User: The target is an Agenet domain-containing protein from Gossypium, possibly just one domain of it: MMESETDNAEASKAGTGNILEESDQKTKEKEEEFSEGAHVEVTNIDGDGSNPAWFAATIVKPVGNNRYLIRFETLRTEDDTGFLEKEMDSLHIRPPPPHIPVPHQFKMFDNVDALYKGGWWKGIITRVLPRGSRYKVHFDNNGKVMEFKHSDLRLHLDWIDRKWTKPSPGVHL

The starting design is a 74-residue minibinder: SLSPEERLKRLMADIILDTMDDRRVPPEVRGMTFREFVRRALGRPLSSEELRRLAVEVAREVMRRMEERKRRRQ

Here is the predicted structure of the unmutated complex.
Amino acid sequence: MMESETDNAEASKAGTGNILEESDQKTKEKEEEFSEGAHVEVTNIDGDGSNPAWFAATIVKPVGNNRYLIRFETLRTEDDTGFLEKEMDSLHIRPPPPHIPVPHQFKMFDNVDALYKGGWWKGIITRVLPRGSRYKVHFDNNGKVMEFKHSDLRLHLDWIDRKWTKPSPGVHL
Amino acid sequence: SLSPEERLKRLMADIILDTMDDRRVPPEVRGMTFREFVRRALGRPLSSEELRRLAVEVAREVMRRMEERKRRRQ
Repeated sequence: MMESETDNAEASKAGTGNILEESDQKTKEKEEEFSEGAHVEVTNIDGDGSNPAWFAATIVKPVGNNRYLIRFETLRTEDDTGFLEKEMDSLHIRPPPPHIPVPHQFKMFDNVDALYKGGWWKGIITRVLPRGSRYKVHFDNNGKVMEFKHSDLRLHLDWIDRKWTKPSPGVHL
Repeated sequence: SLSPEERLKRLMADIILDTMDDRRVPPEVRGMTFREFVRRALGRPLSSEELRRLAVEVAREVMRRMEERKRRRQ
């Protein structure tokens, strides 16, 4: 009895329709970059440090001039009755990072985002603790070191010119 | 924001102090020269003069932090 579900190898690619068709289409009147209800990340708007954090959020609605009302998915109101909402410029909003395979273990000097206080903060692995289940992370802008479990880390990707870019392996200080 | 050199200095001082606290050199760096360690940390090599200057600065930062630790304990 063997049921083969292997053929659901994702349509990971619909073949070869990869010509840059859309790239040469003159863009007609530009629609809003983010749709109502879209899951996004927004940059740390309350920090004055140089270590930007990104917080999961949902687009509530566009409000014109490349601005959006967003609702945080992790930061709640002081009375804990709901999630904070804020108007933000699209320059502080990005799509969620693409899923990339999470390594079984992170290595010293990997660039990571650590989940801390509801947001993702960039840092560098400085130690892999025994058993590989916890890691010390040195945060980029403040130099503090904290421990995180594997599930609270993800590999860091740069958001540059509205595109996701893999950093080179190793440390980029 | 910090310059790349200042960030590297602080990162290396953190690793050194943590190693002293833990009494164990991480296996990933055991036997590694300072030059190779820096090359991996930066993703590029430094000249011998840059390495010497960095080594002095890191040592000073480590000593500064150790002295601060002593003062806070009184």

Where does it sit?

Advisor: Its first helix lies across target strands bearing Thr126, Arg127, Lys136, His138 and Val145. Its second helix meets the target's Met108, Phe109 and terminal Leu173. All structures and binding effects here are computed, not measured.

User: Binder Ile15, in the first helix, packs against target Met108 and Thr126. What is the predicted verdict on I15K?

Advisor: Strongly detrimental. No reliable pose emerges, probably because lysine brings a charge into a largely nonpolar contact. The starting design remains the current lead.

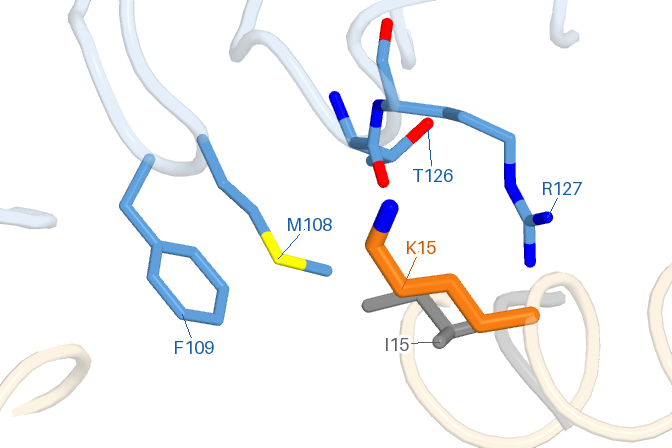
I15K overlaid on the earlier pose near target Met108 and Thr126, with the old side chain gray, the new one orange and target residues blue. These views use one predicted model apiece and draw its polar contacts as dashes; the text goes by what most predictions agree on, which may be fewer bonds.

User: On that helix, Leu11 rests on target His138, and Asp18 forms salt bridges with target Arg127 and Lys136. Does L11E + D18E compromise predicted recognition?

Advisor: Yes, severely, and the model finds no dependable pose. Burying a charge at 11 or lengthening the acid at 18 could be responsible.

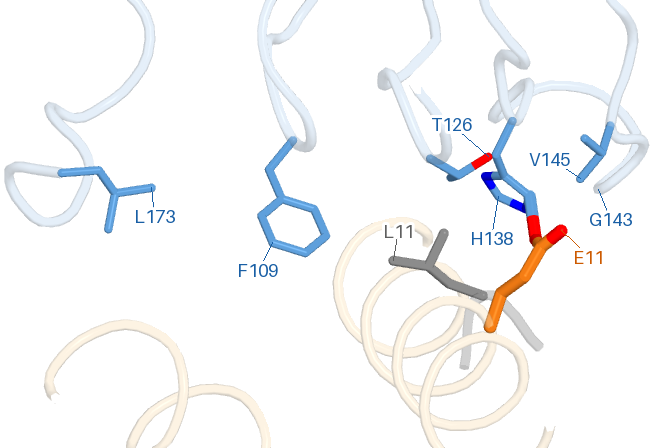
L11E near target Phe109, Thr126 and His138.

User: Binder loop residue Gly43 has no lasting target contact. Which way does G43E move predicted binding?

Advisor: Neither way. Glu43 lies against target Pro169 and Gly170, hydrogen-bonding to the latter's backbone, but the Asp18 bridge to Arg127 disappears. Gains and losses may cancel, and the current lead stays.

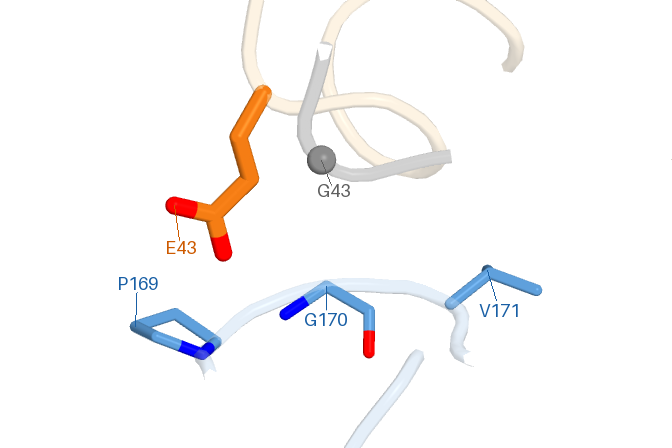
G43E beside target Pro169, Gly170 and Val171.

User: First-helix Asp14 hydrogen-bonds to target His138 and touches Val145, while second-helix Arg40 lies on target Phe109. Does D14H + R40K confer better predicted recognition?

Advisor: Yes, and this mutant becomes the current lead. His14 hydrogen-bonds to target Thr126 and packs against it, His138 and Val145, while Lys40 stays on Phe109. The ring may cover the strands better, though this pair alone cannot assign credit.

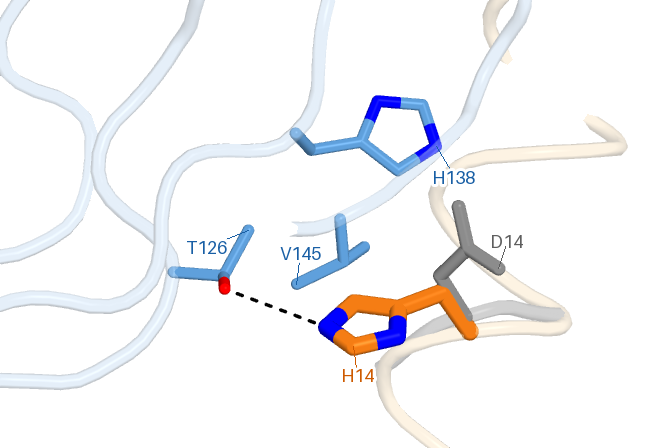
D14H with target Thr126, His138 and Val145, the old binder overlaid on the new pose.

User: Binder His14 now touches those three residues. Does H14D, keeping Lys40, retain less predicted affinity than the current lead?

Advisor: Yes, it retains less. Asp14 hydrogen-bonds to target His138 and touches Val145 but loses Thr126. This isolates a benefit of histidine, plausibly its ability to pack against and hydrogen-bond to that threonine. His14 stays.

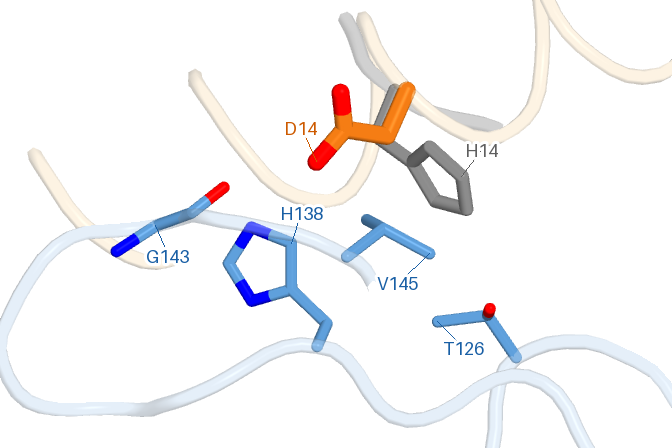
H14D among target Thr126, His138 and Val145.

User: First-helix Arg10 hydrogen-bonds to the backbone of target Asn142. Predicted verdict on R10S?

Advisor: Highly beneficial, making this the current lead. Ser10 hydrogen-bonds to target His138, binder Leu2 gains a backbone hydrogen bond with target Asn141, and binder Ile15 and Ala41 reach Phe109. A small polar side chain may let the helix settle more snugly.

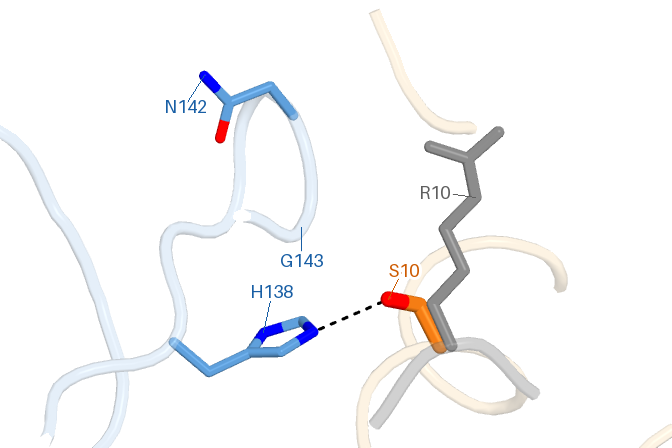
R10S near target His138, Asn142 and Gly143.

User: Glu5, early in that helix, only grazes target Leu173. Does E5A compromise recognition in the model?

Advisor: No, predicted recognition is unaffected. Alanine grazes the same leucine, suggesting a peripheral position. It is not kept.

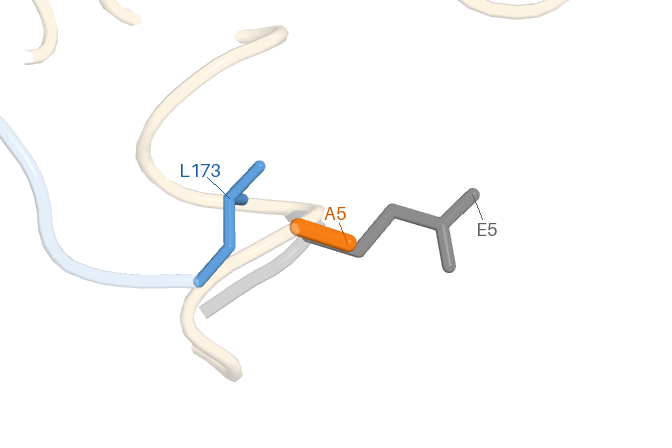
E5A beside target Leu173.

User: Asp22, at the helix's far end, packs against target Arg127 and forms a salt bridge with it. Which direction does D22E take predicted binding?

Advisor: Upward, and it joins the current lead. Glu22 still lies against Arg127 but pairs with target Lys136. The extra methylene probably brings the lysine within reach.

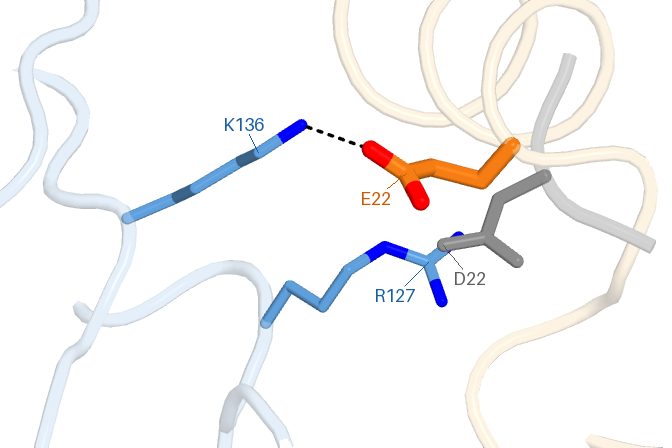
D22E with target Arg127 and Lys136.

User: Binder loop residue Arg44 just brushes target Leu173. Does R44Q improve predicted recognition?

Advisor: No, it is unaffected, so the current lead stands. Glutamine makes equally little contact, and the charge here seems dispensable.

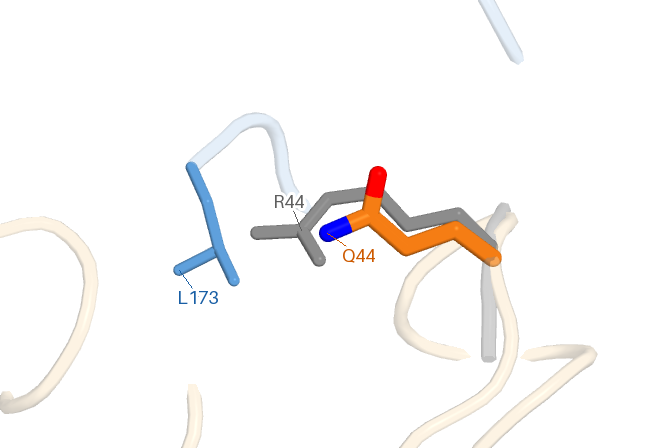
R44Q near target Leu173.

User: First-helix Leu8 now skims target Val171, and second-helix Phe37 packs against target Phe109. Does L8W + F37Y retain less predicted affinity than the current lead?

Advisor: Yes, it retains less. Trp8 hardly reaches target Leu173, Tyr37 has no stable contact, and binder Ala41 loses its backbone hydrogen bond with Val171. Added bulk may disturb the helices, but either replacement could be responsible.

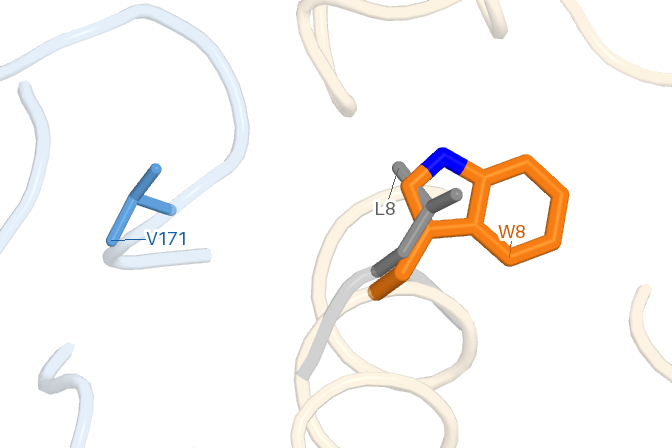
L8W beside target Val171.

User: Binder Asp18 lies against target Arg127 and bridges both it and Lys136. Predicted verdict on D18G?

Advisor: Strongly detrimental. Glycine makes no sustained contact, and binder Glu22 switches from Lys136 to Arg127. Losing an acid that serves both positive charges is the likely cost, and glycine may also loosen the helix.

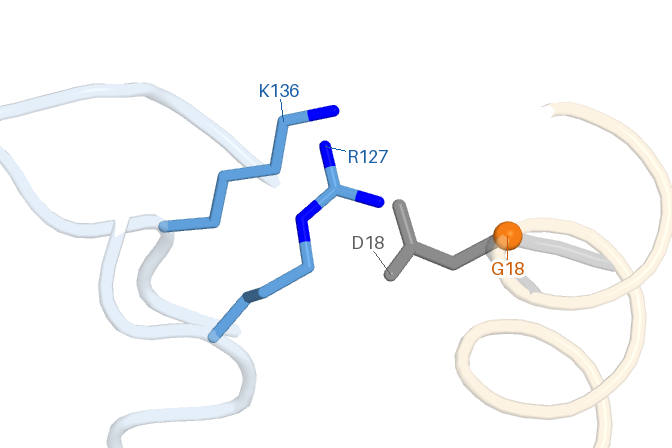
D18G with target Arg127 and Lys136.

User: First-helix Arg7 touches target Asp140 and hydrogen-bonds to the His172 backbone. Does R7L compromise predicted recognition?

Advisor: No, it is unaffected. Leu7 packs against target Asp140 and Val171, perhaps making up for the lost hydrogen bond. The current lead keeps Arg7.

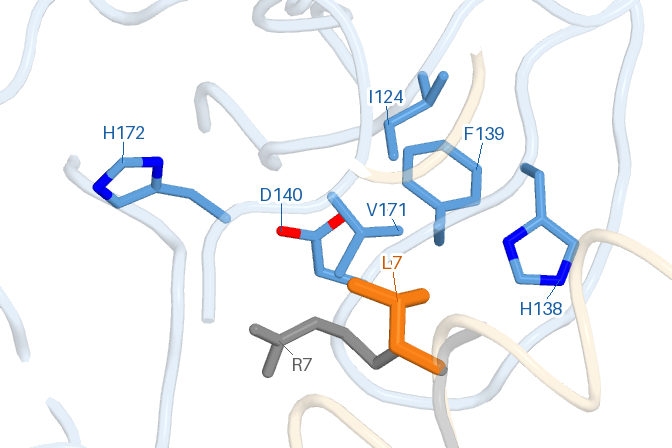
R7L among target Asp140, Val171 and His172.

User: Binder Phe37 rests on target Phe109. Which way does F37Y alone move predicted binding?

Advisor: There is no clear shift, and it is not adopted. Tyr37 only brushes target Met108 and Phe109, yet appears tolerated. The earlier pair's loss therefore probably comes from L8W or the combination.

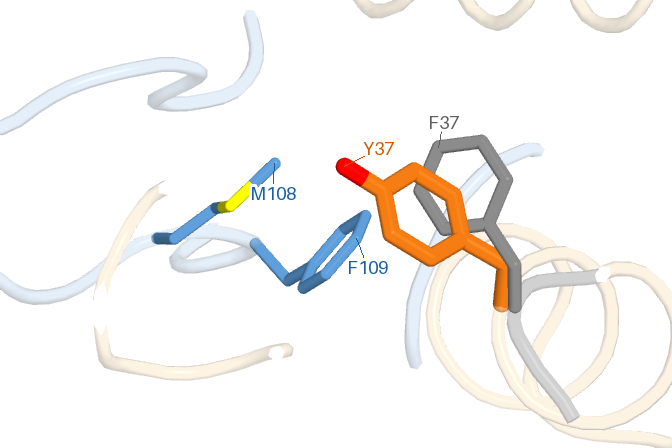
F37Y near target Met108 and Phe109.

User: Binder Glu5 grazes target Leu173, while second-helix Leu42 packs against it and Val171. Does E5L + L42Q confer better predicted recognition?

Advisor: No, it is about the same, leaving the current lead in place. Leu5 has no regular contact, Gln42 just skims Val171, and binder Pro4 loses Leu173. This hold on the target's tail may contribute little.

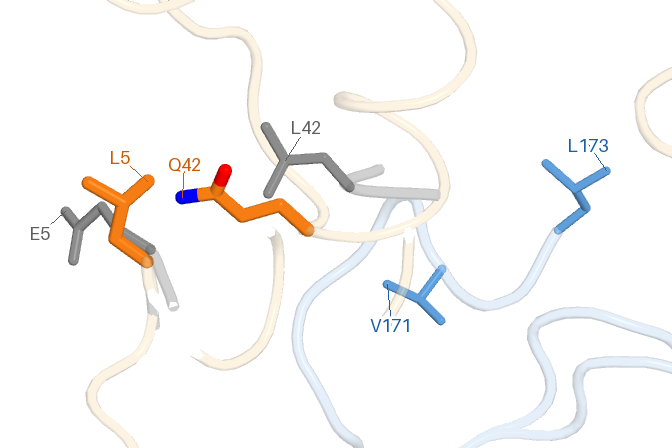
L42Q + E5L with target Val171 and Leu173.

User: The binder's terminal Ser1 lightly touches target Asp48 and Asn141, and Asp18 bridges target Arg127 and Lys136. Does S1V + D18Y retain less predicted affinity than the current lead?

Advisor: Yes, far less. Val1 meets target Ser50 and Pro52. Tyr18 packs against and hydrogen-bonds to Arg127 but cannot form salt bridges, and binder His14 and Ile15 lose interactions with Thr126. Given D18G, position 18 is the likelier cause, though S1V is not tested alone.

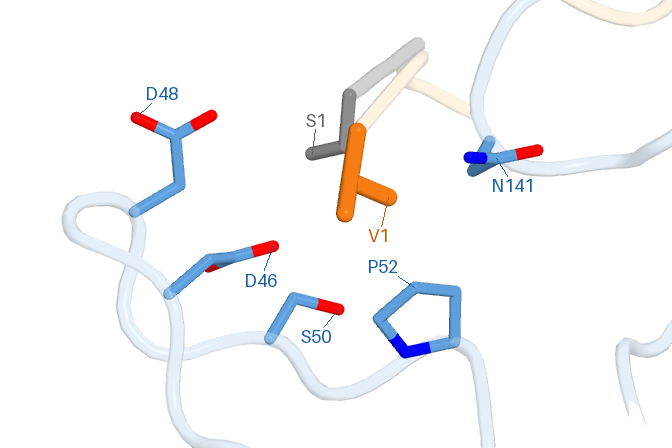
S1V near target Asp48, Ser50, Pro52 and Asn141.

User: First-helix Thr19 now scarcely touches target Arg127, and binder loop residue Val25 has no persistent contact. Predicted verdict on T19Y + V25Q?

Advisor: Detrimental. Both new side chains merely graze Arg127, while binder Ile15 loses target Phe109 and Thr126. The pair may unsettle that packing indirectly, but neither can be singled out.

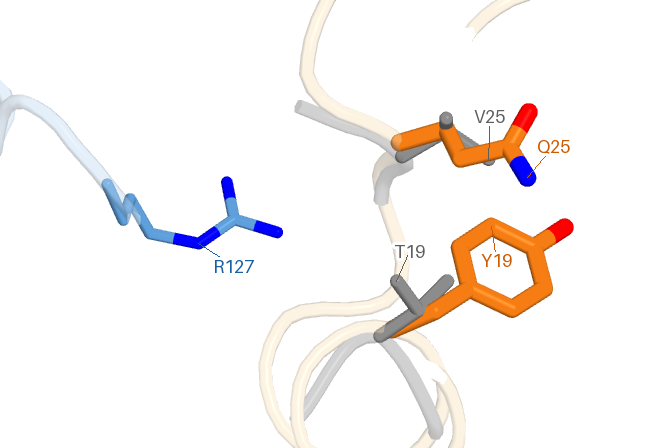
T19Y + V25Q beside target Arg127.

User: Binder loop residue Arg24 hydrogen-bonds through its backbone to target Arg127, putting two positive charges close together. Does R24E compromise predicted recognition?

Advisor: No, it is unaffected, and the current lead stays. Glu24 keeps the hydrogen bond and adds a salt bridge to Arg127. The contacts do not explain why this brings no gain.

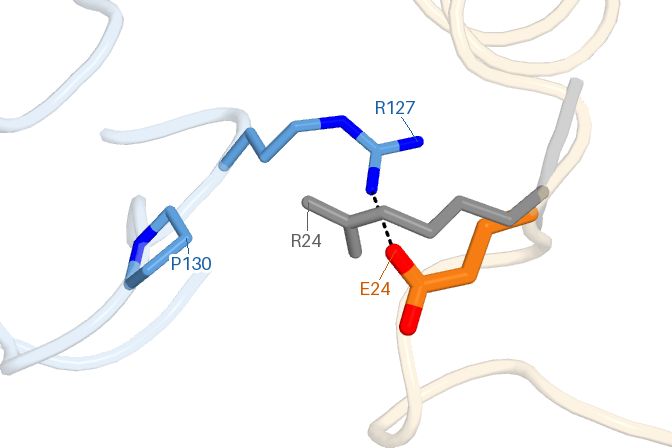
R24E near target Arg127 and Pro130.

User: Which design comes out best overall?

Advisor: The one carrying R10S + D14H + D22E + R40K, predicted to bind far better than the start, with a confidently modelled interface: SLSPEERLKSLMAHIILDTMDERRVPPEVRGMTFREFVRKALGRPLSSEELRRLAVEVAREVMRRMEERKRRRQ

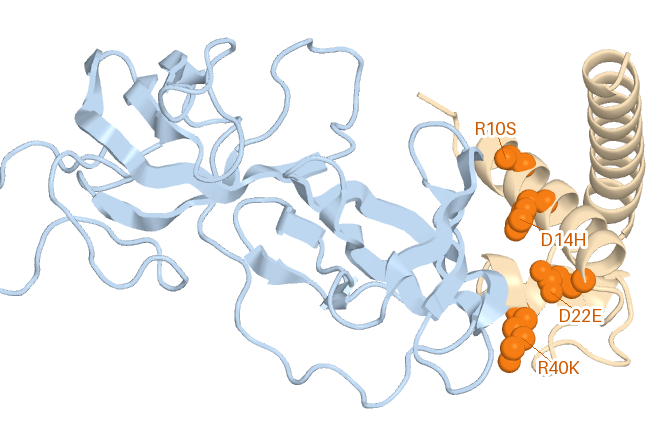
The final complex, with the target pale blue, the binder pale orange and side chains that differ from the start as orange spheres.

User: What does this target want from a binder?

Advisor: The predictions favor a first helix fitted closely to the target's strands. Its key positions are a small polar Ser10 at target His138, His14 against Thr126 and Val145, and hydrophobic Ile15 on Met108, Phe109 and Thr126. Two acids then meet the basic patch: Asp18 bridges Arg127 and Lys136, and the longer Glu22 reaches Lys136.

Binder Leu11 also packs against His138, and Val29, Phe37, Lys40 and Ala41 cover Phe109, though their individual worth is less certain. Binder positions 5, 7, 24, 37, 43 and 44 tolerate the single replacements tried, without gain.

The predictions argue against lysine at 15, losing the acid at 18, and restoring Arg10 or Asp14. Glutamates at 11 and 18, tryptophan at 8, and T19Y + V25Q also look unfavorable, on evidence from paired replacements only.